Interviewer: The starting design is an antibody Fv with these chains: VH: EVQLQQSGPELVKPGASVKMSCKASGYTFTDYDMHWVKQKPGQGLEWIGYIDPKNGDTKYNEKFKGKATLTSDKSSSTAYMELSSLASEDSAVYYCARDLENSAFAYWGQGTLVTVSA VL: NIMMTQSPSSLAVSAGEKVTMSCKSSQSSGLKGVISLALAWYQQKPGQSPKLLIYWLDDRASGVPDRFTGSGSGTDFTLTISSVQAEDLAVYYCHQYYYDHTFGGGTKLEIK

Its target is a stress responsive A/B barrel domain protein from Pseudomonadota: MIEHCVFIRFQDDVVPEKCLQLVQAFEDLQGQMDGLVSISAGHNTPFEAKSHGFEYGFIARFTSNKALLAYQADPRHQVLGAALVAHAQGGLDGIFVFDLAHS

How does the antibody sit?

Designer: Every structure and binding change here is a computed prediction, not a measurement. HC and LC mark the antibody's heavy and light chains, numbered sequentially; unmarked residues are the target's.

The light chain grips a mostly helical surface. LC Trp56 lies against Val79, Ala82, Ala83, Ala86 and His87, with a backbone hydrogen bond to Lys18. LC Asp58 and LC Asp59 form salt bridges with Lys18, CDR-L1 makes backbone hydrogen bonds to Asp28, and LC Tyr98 covers Arg76, Val79 and Leu80.

Interviewer: The first candidate replaces both those aromatics, with LC p.Trp56Arg and LC p.Tyr98Val. What happens?

Designer: Predicted affinity decreases sharply, and no reliable pose emerges. Losing both rings probably leaves the hydrophobic patch poorly covered.

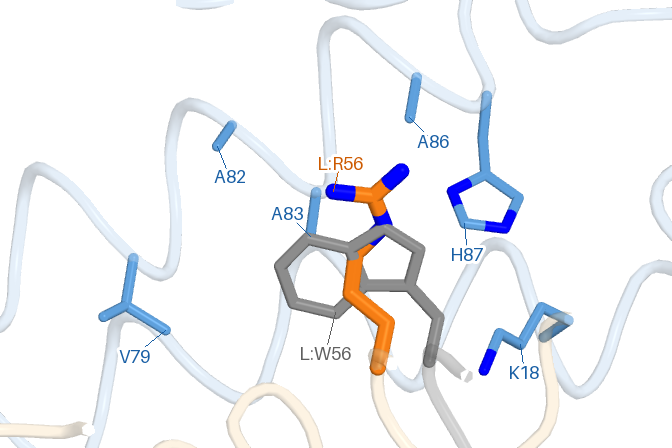
LC p.Trp56Arg beside Val79, Ala83 and His87, with the old side chain gray, the new one orange and target residues blue. Throughout, dashed lines are the polar contacts of just the one model drawn; the text follows the consensus of the predictions, so the two can differ.

Interviewer: What about HC p.Glu101Pro, HC p.Asn102His, LC p.Gly30Ala and LC p.Tyr97Asn?

Designer: The originals only graze Asp28, Gln78, Val79 and Ala82. The modelled interface deteriorates. HC His102 meets Gln78, but LC Trp56 loses Val79 and LC Tyr98 loses Leu80, which may outweigh the gains.

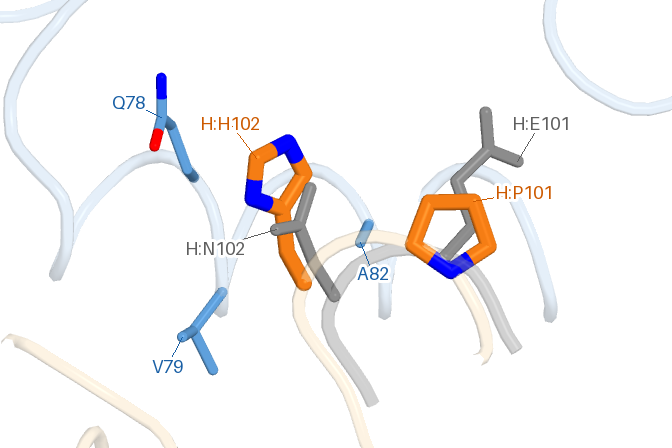
HC p.Asn102His and HC p.Glu101Pro near Gln78, Val79 and Ala82.

Interviewer: And HC p.Asn102Ser with LC p.Leu31Lys, LC p.Leu57Ile and LC p.Asp58Glu?

Designer: LC Leu31 bonds to Asp28 through the backbone and LC Asp58 pairs with Lys18; the others make marginal contact. This set is expected to hurt. The salt bridge survives and HC Ser102 meets Val79, but that backbone bond disappears, perhaps loosening CDR-L1.

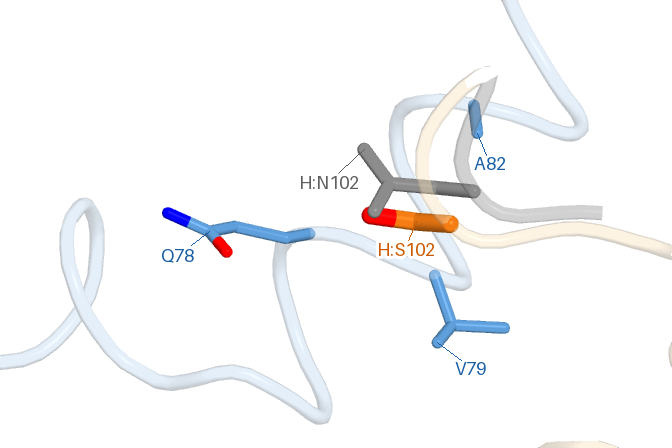
HC p.Asn102Ser near Gln78, Val79 and Ala82.

Interviewer: How do LC p.Gly33Lys, LC p.Ala38Phe, LC p.Leu57Arg and LC p.Asp58Glu fare?

Designer: The first three sites skim Asp28, Val79 and Gln21, while the fourth holds Lys18. Predicted affinity decreases steeply. LC Lys33 pairs with Glu27 and LC Phe38 reaches Val79 and Leu80, but LC Trp56 loses Val79 and Ala82. The added ring may crowd it.

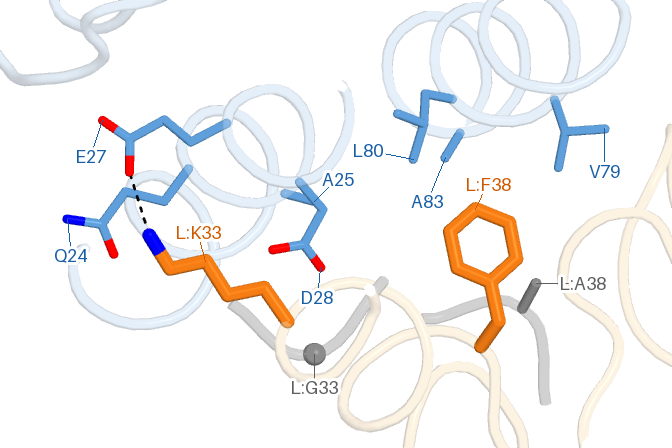
LC p.Gly33Lys and LC p.Ala38Phe with Glu27, Asp28, Val79 and Leu80.

Interviewer: What of LC p.Val34Lys plus LC p.Trp56Leu?

Designer: The valine rests against Ala25 and Asp28, the tryptophan on its hydrophobic patch. The modelled interface deteriorates badly, leaving no dependable placement. Leucine may be too small a replacement, though the lysine could also be responsible.

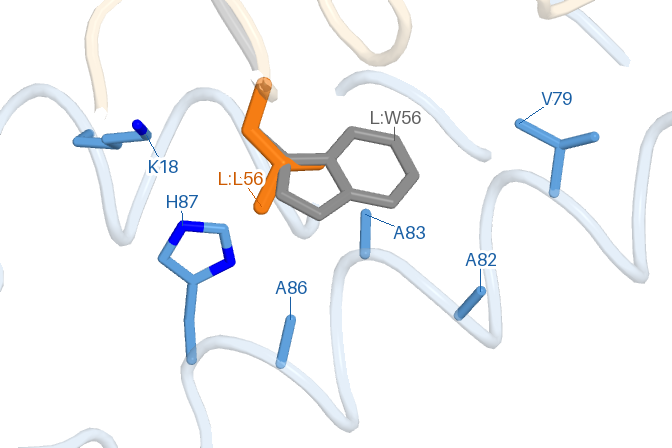
LC p.Trp56Leu, laid onto the earlier design's pose, near Val79, Ala83 and His87.

Interviewer: Suppose LC p.Trp56Thr comes with LC p.Asp58Gln?

Designer: Both originals engage Lys18. The pair is expected to hurt greatly, and the pose is uncertain. Plausibly, a broad nonpolar surface and a neighbouring charge are too much to lose together.

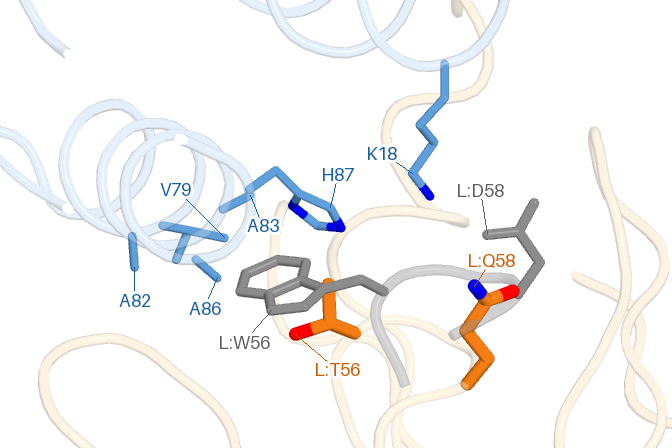
LC p.Trp56Thr and LC p.Asp58Gln beside Lys18, Ala83 and His87.

Interviewer: Next, LC p.Leu57Thr, LC p.Asp59Glu, LC p.Tyr97Glu and LC p.Tyr98Phe?

Designer: LC Asp59 holds Lys18 and His87, LC Tyr98 covers its patch, and the others brush Gln21 and Val79. Predicted affinity decreases greatly. Without a trustworthy pose, the contacts cannot say why.

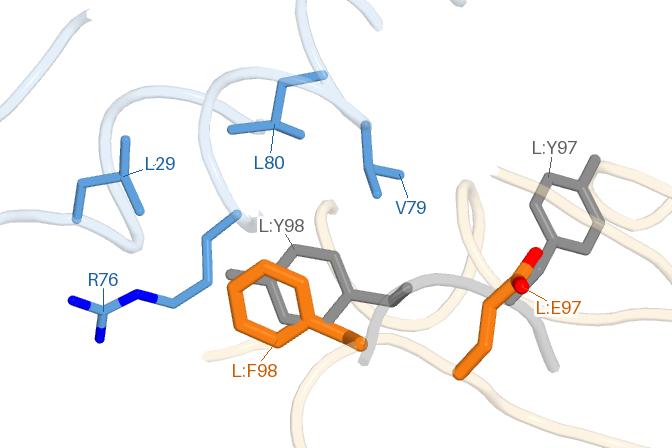
LC p.Tyr98Phe and LC p.Tyr97Glu near Arg76, Val79 and Leu80.

Interviewer: What follows from LC p.Gly30Phe, LC p.Gly33Asp, LC p.Ser36Arg and LC p.Asp59Arg?

Designer: The glycines lightly touch Asp28, the serine Gln21, and the aspartate pairs with Lys18. The modelled interface deteriorates severely, with no settled arrangement. Repulsion is plausible, since an acid lands near Asp28 and a base near Lys18.

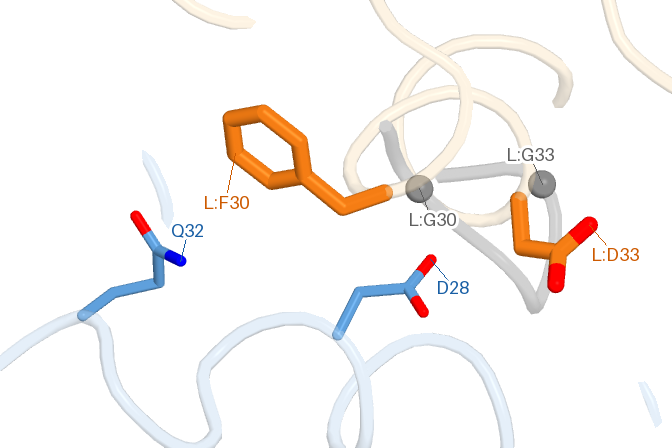
LC p.Gly30Phe and LC p.Gly33Asp, overlaid on the earlier pose, near Asp28 and Gln32.

Interviewer: And LC p.Ala38Lys with LC p.Leu57Met?

Designer: These sites just reach Val79 and Gln21. The substitutions are expected to hurt considerably. No convincing pose results, possibly because a long, charged lysine fits poorly beside nonpolar Val79.

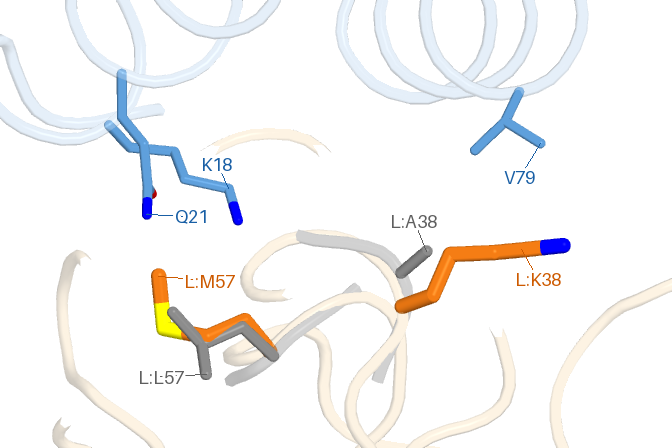
LC p.Ala38Lys and LC p.Leu57Met with Lys18, Gln21 and Val79.

Interviewer: How about LC p.Gly33Tyr, LC p.Leu57Phe, LC p.Tyr97Leu and LC p.Tyr98Trp?

Designer: Of these, only LC Tyr98 has substantial contact, spanning Arg76, Val79 and Leu80. Predicted affinity decreases. LC Tyr33 bonds to Glu27 and LC Trp98 reaches Asp28 and Leu29, but the pose shifts: LC Leu37 leaves Gln21 and Leu22, and LC Trp56 loses its Lys18 bond. The extra bulk may displace the antibody.

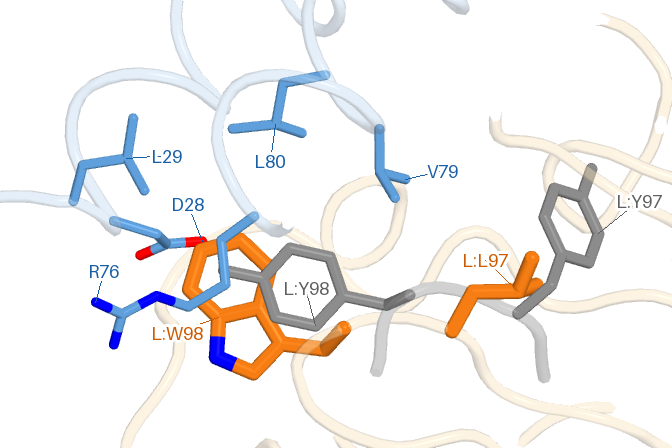
LC p.Tyr98Trp and LC p.Tyr97Leu near Leu29, Arg76 and Leu80.

Interviewer: What do LC p.Val34Ala and LC p.Asp59Asn do?

Designer: The valine contacts Ala25 and Asp28, the aspartate Lys18 and His87. Predicted affinity increases, and this replaces the start as the working design. LC Ala34 keeps Asp28, while LC Asn59 hydrogen-bonds to both former partners. A smaller side chain may seat CDR-L1 more comfortably, but neither substitution is isolated.

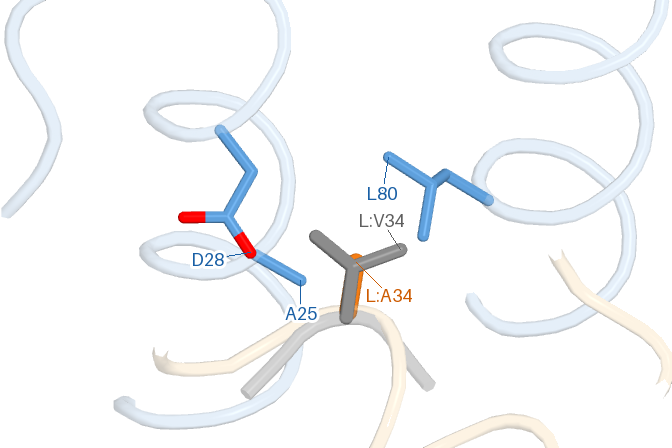
LC p.Val34Ala beside Ala25, Asp28 and Leu80.

Interviewer: From there, LC p.Leu57Pro and LC p.Tyr98Trp?

Designer: The leucine is peripheral, and the tyrosine now rests on Arg76 and Leu80. The modelled interface deteriorates, although LC Trp98 adds Leu29. Proline might distort CDR-L2, or tryptophan might again be too bulky.

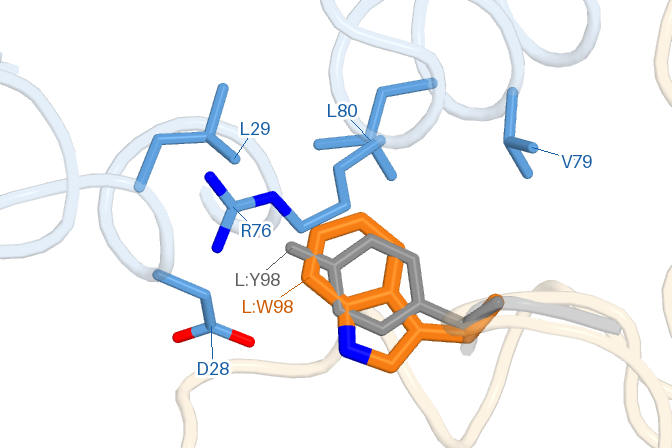
LC p.Tyr98Trp with Leu29, Arg76 and Leu80.

Interviewer: What about LC p.Gly33Arg with LC p.Asn59Glu?

Designer: The glycine now has a backbone bond to Asp28, and the asparagine bonds to Lys18 and His87. Together the changes are expected to hurt. Salt bridges form to Glu27 and Lys18 respectively, so the contacts do not explain the result.

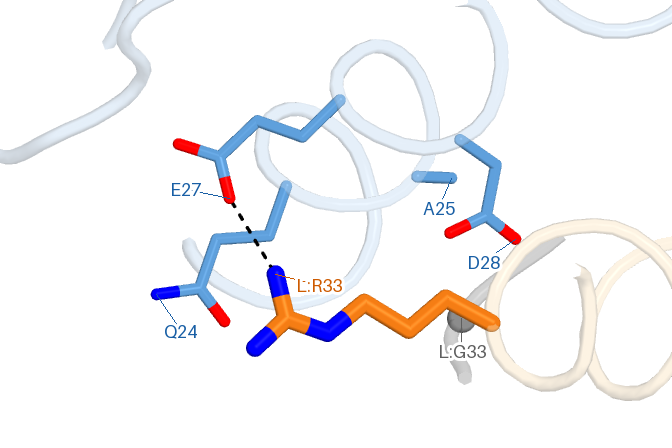
LC p.Gly33Arg near Gln24, Ala25, Glu27 and Asp28.

Interviewer: And HC p.Glu101Phe, HC p.Asn102Leu, LC p.Gly33Arg and LC p.Tyr98Phe?

Designer: Beforehand, the HC pair grazes Ala82 and leans on Gln78, while the LC pair contacts Asp28, Arg76 and Leu80. The modelled interface improves, so all four enter the working design. HC Leu102 spans Gln78 and Ala82, LC Arg33 pairs with Glu27 and Asp28, and LC Phe98 adds Val79, though LC Asn59 loses its Lys18 bond. Nonpolar coverage and charge matching may both contribute.

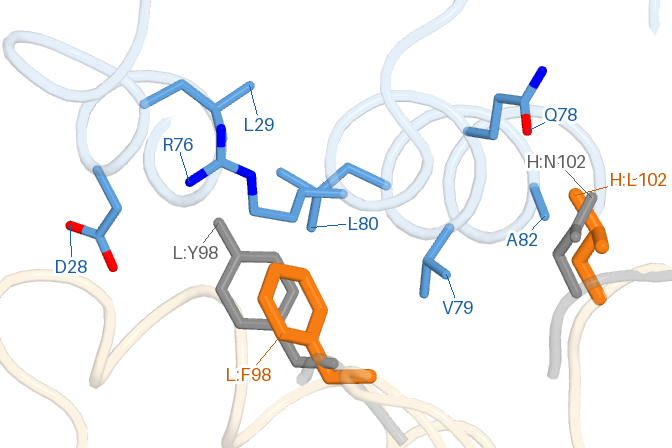
LC p.Tyr98Phe and HC p.Asn102Leu with Gln78, Val79, Leu80 and Ala82.

Interviewer: Take HC p.Leu102Ala, LC p.Leu31Ser, LC p.Arg33Ile and LC p.Leu37Phe. What changes?

Designer: Besides the contacts just described, LC Leu31 touches Asp28 and Gln32, and LC Leu37 touches Gln21 and Leu22. Predicted affinity decreases markedly. LC Phe37 reaches Leu80 and Ala83, but the arginine's salt bridges vanish and both shortened side chains lose contact, probably costing more than the ring gains.

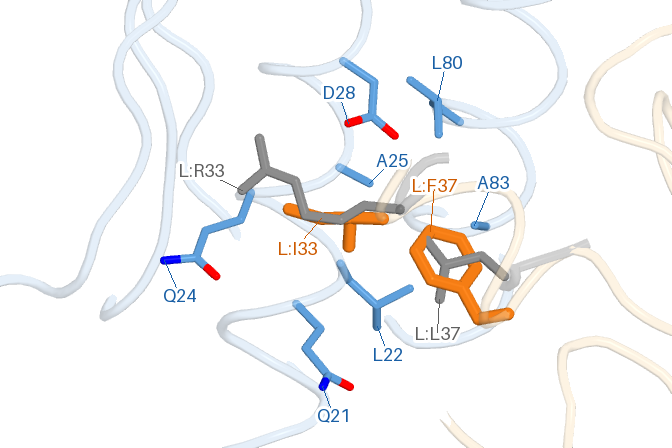
LC p.Arg33Ile and LC p.Leu37Phe near Leu22, Ala25, Asp28 and Leu80.

Interviewer: How does LC p.Leu39Ile with LC p.Asn59Asp compare?

Designer: The leucine has no consistent target contact, and the asparagine holds His87. This pair is expected to help, and both are carried forward. LC Asp59 restores the Lys18 salt bridge while keeping His87. That is the likelier cause, although LC Ile39, still off the interface, could act indirectly.

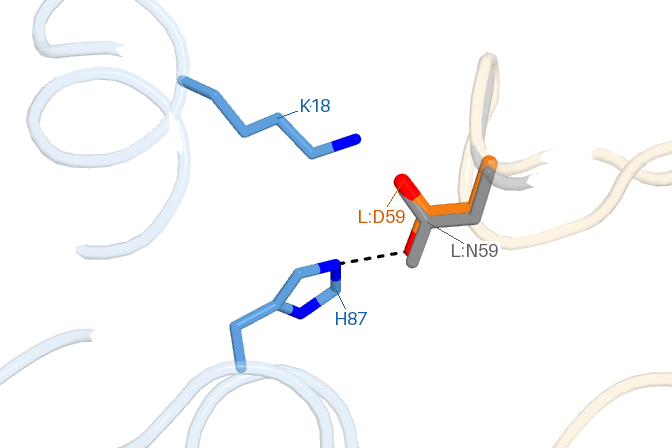
LC p.Asn59Asp beside Lys18 and His87.

Interviewer: What about HC p.Phe101Val, HC p.Leu102Phe, LC p.Ser29Tyr and LC p.Leu31Ala?

Designer: The HC residues cover Ala82 and Gln78; the LC residues lie by Gln32 and Asp28. Predicted affinity is essentially unchanged, so the working design stays. HC Phe102 gains Val79 and LC Tyr29 makes a backbone bond to Gln32, while packing against Ala82 and Gln32 fades. The exchanges seem to cancel.

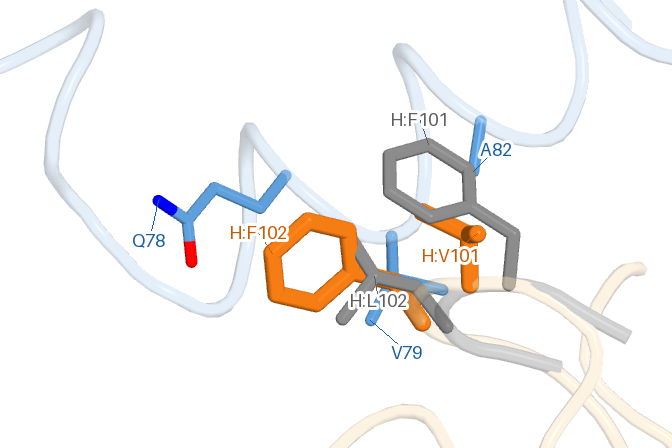
HC p.Leu102Phe and HC p.Phe101Val near Gln78, Val79 and Ala82.

Interviewer: Which design is best overall?

Designer: The one carrying HC p.Glu101Phe, HC p.Asn102Leu, LC p.Gly33Arg, LC p.Val34Ala, LC p.Leu39Ile and LC p.Tyr98Phe. Its pose is confidently modelled, and its predicted affinity is far above the start's: VH: EVQLQQSGPELVKPGASVKMSCKASGYTFTDYDMHWVKQKPGQGLEWIGYIDPKNGDTKYNEKFKGKATLTSDKSSSTAYMELSSLASEDSAVYYCARDLFLSAFAYWGQGTLVTVSA VL: NIMMTQSPSSLAVSAGEKVTMSCKSSQSSGLKRAISLAIAWYQQKPGQSPKLLIYWLDDRASGVPDRFTGSGSGTDFTLTISSVQAEDLAVYYCHQYFYDHTFGGGTKLEIK

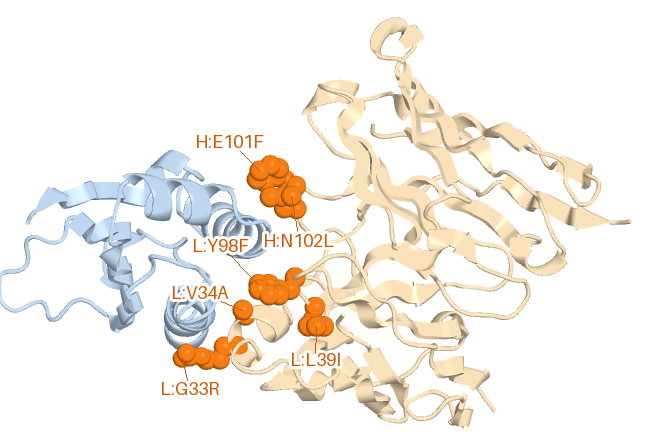
The final complex, with the target pale blue, the binder pale orange and side chains that differ from the start as orange spheres.

Interviewer: So what does this target want from a binder?

Designer: The predictions favor LC Trp56 over the patch around Ala83, LC Phe98 against Arg76, Val79 and Leu80, and aspartates at LC 58 and 59 facing Lys18. In CDR-L1 they favor backbone bonds to Asp28, arginine at LC 33 facing Glu27 and Asp28, a small residue at LC 34 and leucine at LC 37. Nonpolar side chains at HC 101 and 102 suit the edge around Gln78 and Ala82, with some freedom of size.

They disfavor replacing LC Trp56, enlarging LC Ala38, putting tryptophan at LC 98 and bringing like charges together. These preferences are inferred from grouped substitutions, and added contacts often accompany a lower predicted affinity when existing ones are disturbed.